Client: A tryptophan sits on a strand beside a leucine-rich helix in my target, the GspL periplasmic domain-containing protein from Klebsiella. What does that site want from a minibinder?

The target sequence is: MPLVDRLSALQNILSETPGIRLRALSWDAAGNRLQLDIAAVSSRALEQFTQRAQPRFRVRPGDMITKPDGIEGQLTLEENDG

The starting binder is: MEETIVTIKKIRDGETLYLYPIDEKGNKFLLFFADASKKAREEHFDPAVSFAKKIAEIQYPNPKFIEKEVPGNGN

Predicted complex (target, then binder):
């Protein structure tokens, strides 16, 4: 899939998931992965984001830090295998 | 009407372009890069800028964009 289509899918998921803020994004062209640094207001918000992303992407969670006001951490979005 | 100024810094560092959307408080909210080839920069950079603007529209009220090209130390 082209990068623009992946970015559009991610944009839609973010717009549909309240309580998620994208802090950083890098694109790994070799692996065709989107590496996200996000902030979620709650574990429920993070779960909703993951559930909405899973049909389109394989979601790989990275390091997460639980704070009194939410969760911060890294997610990697890979293309699902056909 | 509340407005948020979002500065999109385009930084050329050798053969790599970096995109740093920065809000009014100085927080960057998206880091994006294109690889060194001119062809890859042109094919991926415009979609990345468009994406950064759309993300700002989600995360900030009524954003206004300023695009700045900032050269690296490549004189």
């Amino acid at each position: 899939m082209p990068l623009v289509d992946r970015l559009s899918a991610l944009q839609n998921i973010l717009s549909e998931t309240p309580g998620i803020r994208l802090r950083a994004l890098s694109w790994d062209a070799a692996g065709n992965r989107l590496q996200l640094d996000i902030a979620a207001v709650s574990s429920r918000a993070l779960e909703q984001f993951t559930q909405r992303a899973q049909p389109r992407f394989r979601v790989r969670p990275g390091d997460m830090i639980t704070k009194p006001d939410g969760i911060e951490g890294q997610l990697t979005l890979e293309e699902n295998d056909g | 009407m509340e407005e948020t100024i979002v500065t999109i810094k385009k930084i050329r560092d050798g053969e790599t372009l970096y995109l740093y959307p920065i809000d009014e408080k100085g927080n960057k909210f998206l880091l994006f890069f294109a690889d060194a080839s001119k062809k890859a920069r042109e094919e991926h950079f415009d979609p990345a800028v468009s994406f950064a603007k759309k993300i700002a529209e989600i995360q900030y009220p009524n954003p206004k964009f300023i695009e700045k090209e900032v050269p690296g130390n490549g004189n």

Consultant: The structures and binding effects discussed here are all computed predictions, and none is measured. Your tryptophan is target W27. The 75-residue binder meets the site with its third strand and first helix. Each design edits the binder and is compared with the parent, meaning the best design so far.

Client: What does Q59N do, in the binder's helix?

Consultant: It comes out level in the prediction. Glutamine rests against target R21 and hydrogen-bonds to the backbone of target L22, while the shorter asparagine holds no lasting contact. Gains along the binder's strand, including a backbone bond from F33 to target W27, may compensate.

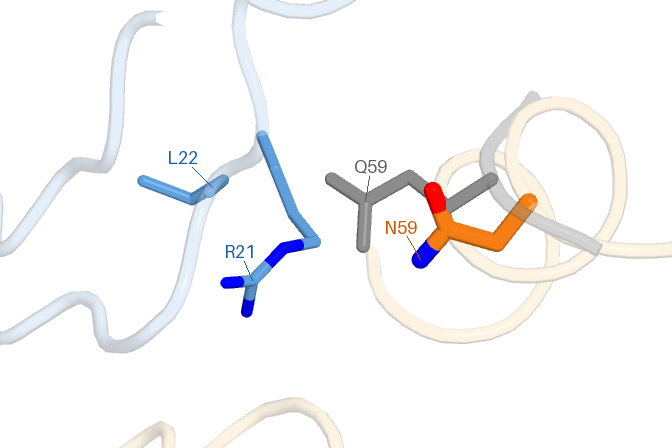
Q59N beside target R21 and L22, with the old side chain gray, the new one orange and target residues blue. Each close-up shows one of several predicted models, with close polar atoms joined by dashes; the text follows the consensus of the predictions, so the two can differ.

Client: And F51A, in the same helix?

Consultant: That design falls behind. The phenylalanine ring lies against target L7, L10, Q11, L22 and L25, and with alanine the binder cannot be placed reliably. A methyl group is probably too small to cover this largely hydrophobic patch.

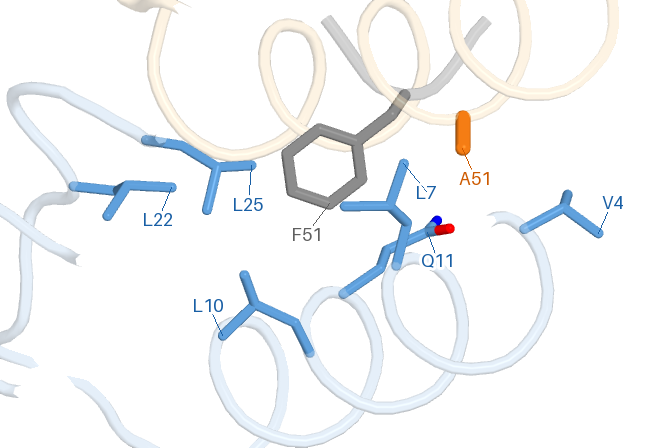
F51A with target V4, L7, L10, Q11, L22 and L25.

Client: How about H44L, earlier in the helix?

Consultant: The prediction hardly moves. Leucine meets target L3 and W27 just as histidine does, and binder F33 adds a contact with target L3, to no evident benefit.

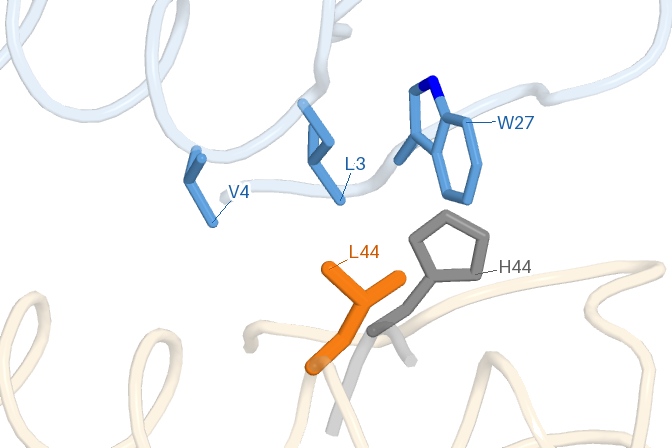
H44L near target L3, V4 and W27.

Client: What happens with L30K, on the strand?

Consultant: It ties with the parent. Leucine's contact with target L25 gives way to a backbone hydrogen bond with target R23, and binder F32 and A34 pair with target L25 and W27. The added pairing may offset the lost packing.

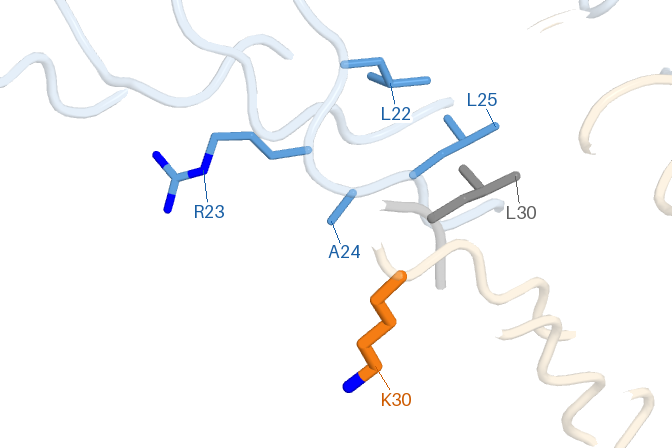
L30K alongside target L22, R23, A24 and L25.

Client: And K28L+L31Y+I58E together?

Consultant: The combination comes out behind. In the parent, binder K28 in a loop and L31 on the strand only graze the target's strand, while binder I58 rests on target S15. The edited binder has no dependable placement, so contacts cannot explain the loss, and no single edit can be blamed.

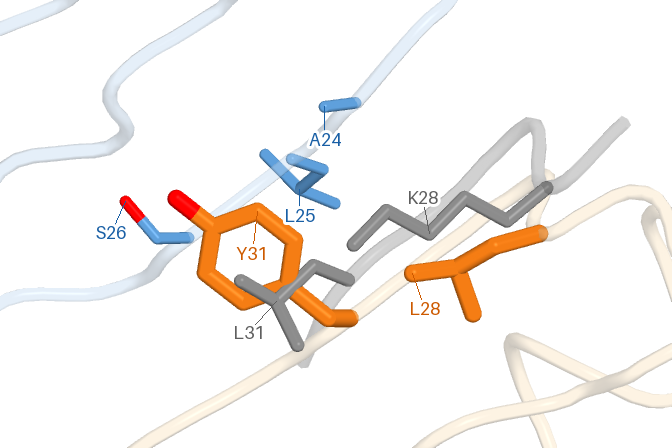
L31Y and K28L with target A24, L25 and S26.

Client: What about L31R alone?

Consultant: It makes no real difference. Arginine, like leucine, only brushes target A24, L25 and S26, which suggests this parent asks little of that side chain.

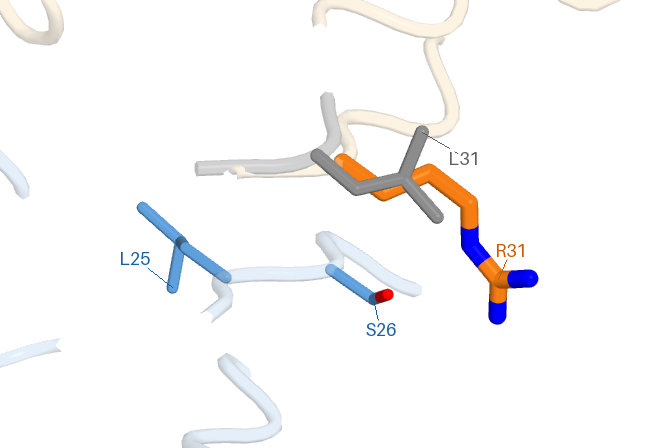
L31R next to target L25 and S26.

Client: How does F33R fare, further along the strand?

Consultant: About the same as the parent. The ring's contact with target W27 is traded for a hydrogen bond to target S26, and binder L30 picks up target L22 and A24. Losses and gains appear to balance.

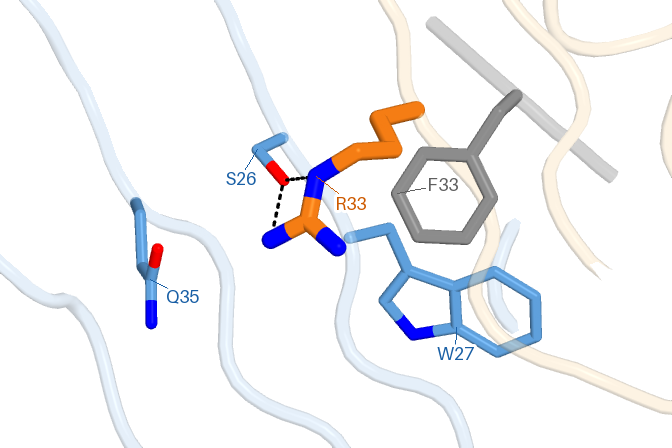
F33R with target S26, W27 and Q35.

Client: And H44W?

Consultant: Level again, so the starting binder remains the parent. Tryptophan keeps histidine's contacts with target L3 and W27, while binder L30 gains target L22 and A24. With three different side chains faring alike, position 44 seems tolerant.

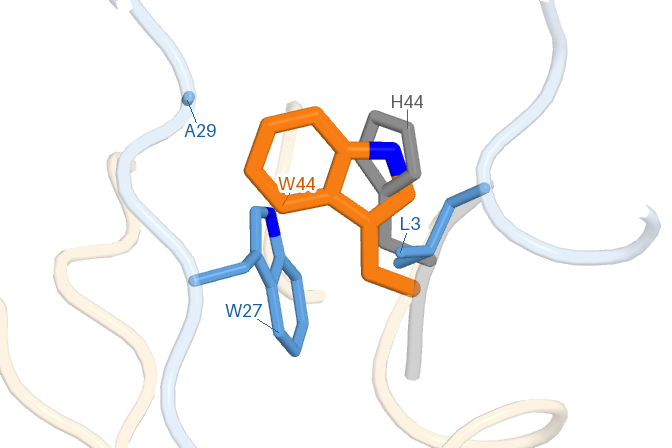
H44W near target L3, W27 and A29.

Client: What does F32R do, back on the strand?

Consultant: It comes out far ahead in the prediction and becomes the parent. Phenylalanine here leans on target L3 and W27. Arginine instead lies along target S26 and hydrogen-bonds to it, while its backbone pairs with target L25 and W27. Neighboring binder F33 gains target L3, L7 and L25. Adjacent side chains on a strand point opposite ways, so the strand probably resettles, with arginine on the polar face and F33 among the leucines.

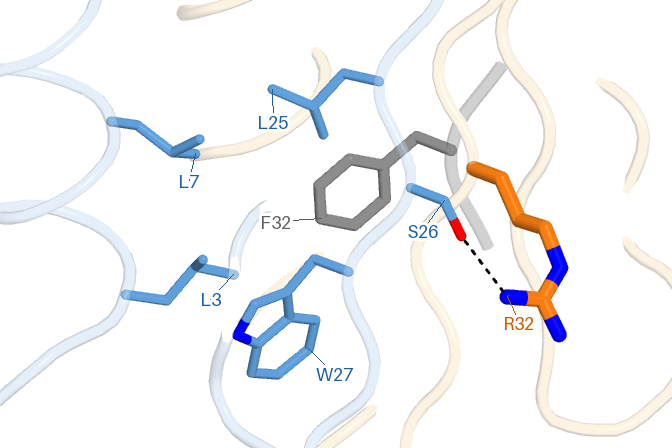
F32R with target L3, L7, L25, S26 and W27.

Client: What about L30M+D35N+P47Q?

Consultant: This design comes out ahead, and all three edits carry forward. Methionine keeps the backbone bonds that leucine now makes with target R23 and L25, and adds packing against target A24. Binder loop position 35 still touches target A29, and helix position 47 still touches target V4. The extra packing, the removed charge or a helix relieved of proline could each help, but their effects cannot be separated.

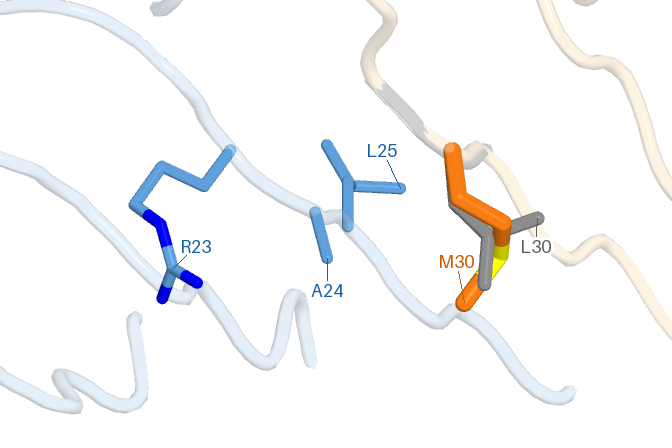
L30M beside target R23, A24 and L25.

Client: And Q59T?

Consultant: The prediction puts it far behind. Threonine loses glutamine's packing with target R21 and L22 and its hydrogen bond to the L22 backbone. Binder I55 also loses target L22, and binder I58 loses target L14. Glutamine's reach seems to secure this end of the helix in this parent, although the starting binder, perhaps freer to adjust, tolerates asparagine.

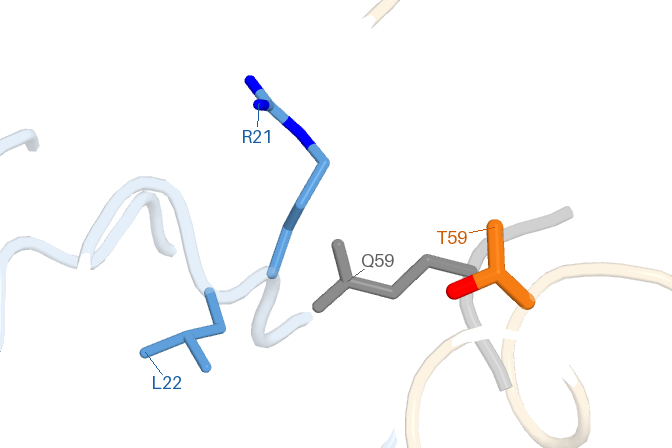
Q59T next to target R21 and L22.

Client: How does N35F do, in the loop?

Consultant: It moves ahead and is the new parent. Asparagine touches target A29, whereas phenylalanine reaches target L3 and W27. Binder H44 gives up those same two contacts, and binder F51 loses target L22. The ring plausibly covers the leucine and tryptophan better than histidine does.

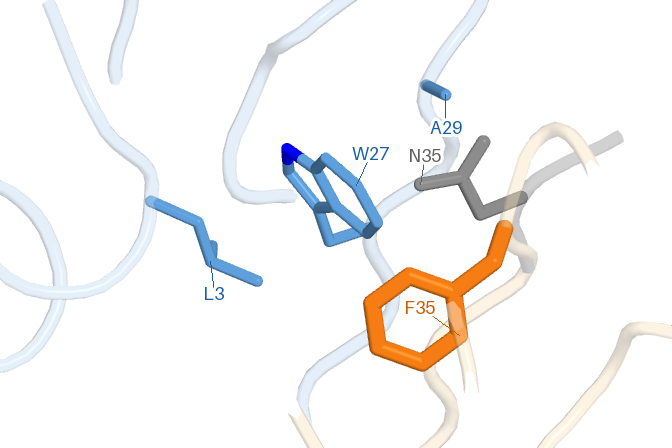
N35F with target L3, W27 and A29.

Client: What about F35I at that position?

Consultant: Isoleucine comes out behind. It keeps target W27 but loses target L3, which binder H44 touches again. A shorter, branched side chain apparently cannot span both.

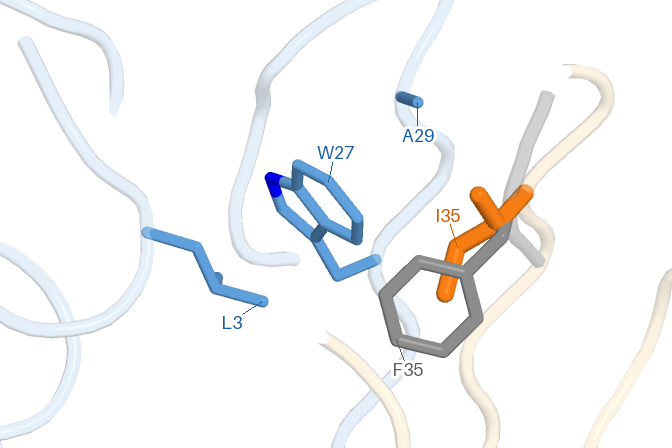
F35I with target L3, W27 and A29.

Client: And I58L, in the helix?

Consultant: There is little to choose between them. Both isomers sit against target L14 and S15, so the branching seems unimportant. The parent keeps isoleucine.

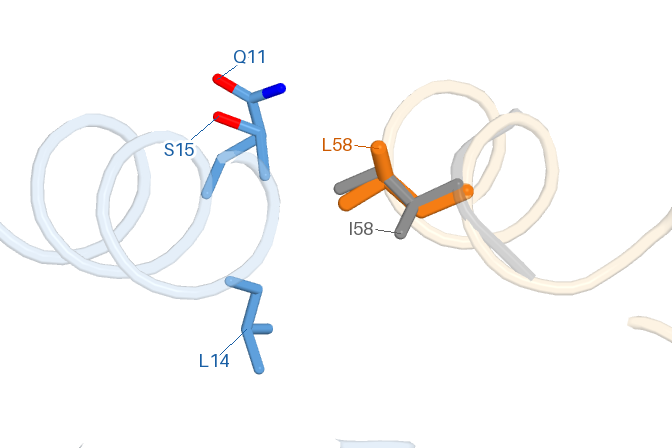
I58L near target Q11, L14 and S15.

Client: What does F35Y do?

Consultant: It draws level, and phenylalanine stays. Tyrosine holds target W27 but not L3. Since isoleucine also loses L3 and falls behind, an aromatic ring against the tryptophan may matter more than spanning both residues.

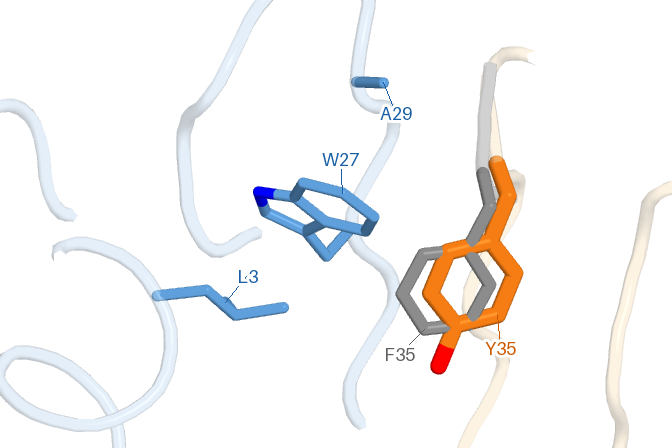
F35Y with target L3, W27 and A29.

Client: How about L31Q, on the strand?

Consultant: That lands far behind in the prediction. Leucine only skims target L22 and L25. Glutamine packs against that L25, but binder M30 loses its backbone bond to target R23 and its contact with target A24. A polar amide among leucines may unsettle the pairing. The starting binder's tolerance of arginine here could reflect how differently its strand sits.

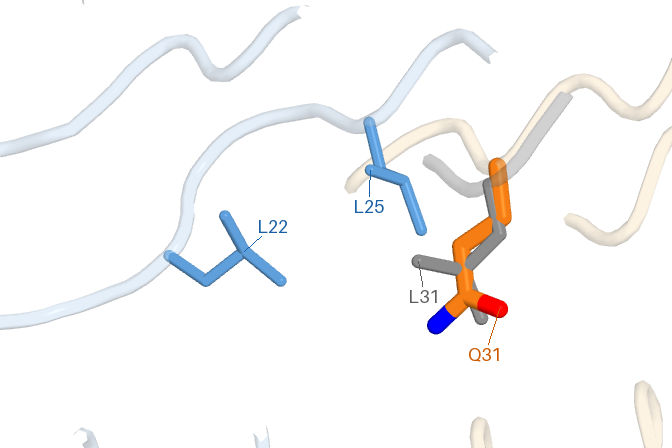
L31Q beside target L22 and L25.

Client: And F33D?

Consultant: It trails the parent. Phenylalanine contacts target L3, L7, L25 and W27, while aspartate retains only W27, and binder I55 loses target L22. A small charged group probably suits this hydrophobic cluster poorly. Arginine is tolerated in the starting binder, but there F33 has only the tryptophan contact to lose.

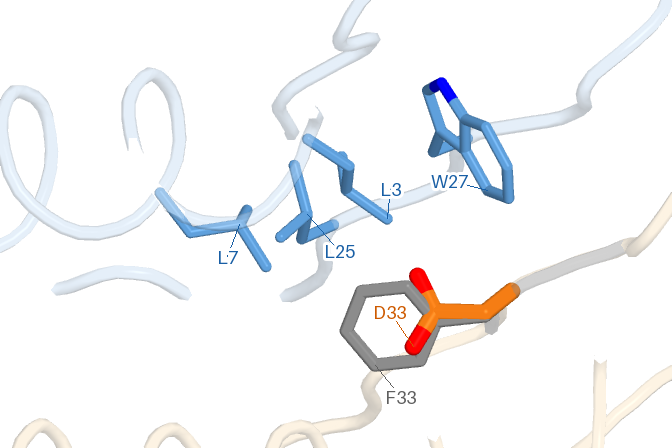
F33D with target L3, L7, L25 and W27.

Client: What about its neighbor, A34L?

Consultant: Neither ahead nor behind, so alanine stays. Both make backbone bonds with target W27 and A29 and touch target D28. The position seems to work through its main chain, gaining nothing from extra bulk.

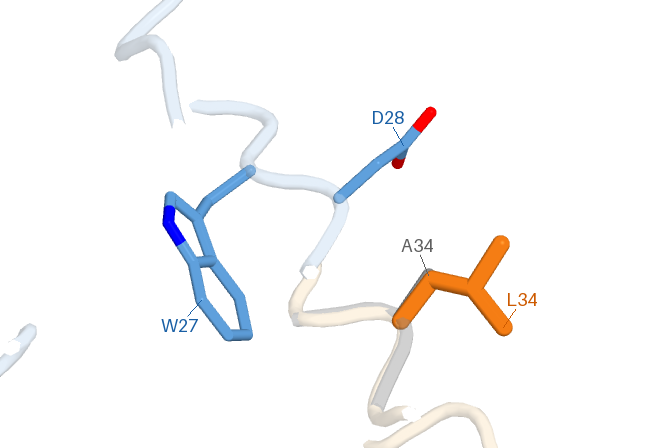
A34L next to target W27 and D28.

Client: Which design is best overall?

Consultant: The one carrying L30M+F32R+D35F+P47Q relative to the start. It comes out far ahead of the starting binder in the prediction, with a confidently modelled interface.

Its sequence is: MEETIVTIKKIRDGETLYLYPIDEKGNKFMLRFAFASKKAREEHFDQAVSFAKKIAEIQYPNPKFIEKEVPGNGN

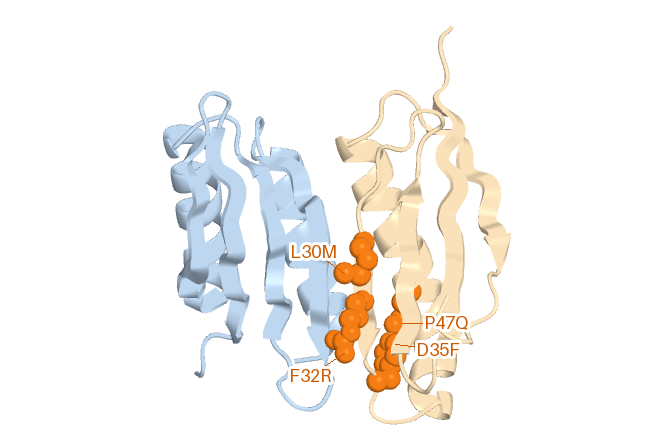
The whole final complex, with the target pale blue, the binder pale orange and side chains that differ from the start as orange spheres.

Client: So what does this target want from a binder?

Consultant: The predictions favor a strand that pairs, through binder positions 30, 32 and 34, with the backbone of target R23, L25, W27 and A29. They favor arginine at binder 32 beside target S26, phenylalanine at binder 33 among the target's leucines, and an aromatic ring at binder 35 against target W27. On the binder's helix, they favor the large hydrophobic F51 over target L7 and L25, isoleucine or leucine at 58, and a glutamine at 59 long enough to reach the backbone of target L22.

Extra bulk at binder 34 or 44 brings no predicted gain. The predictions argue against shrinking binder F51 to alanine and, once the strand is paired, against polar side chains at binder 31 or 33, isoleucine in place of the ring at 35, and threonine at 59.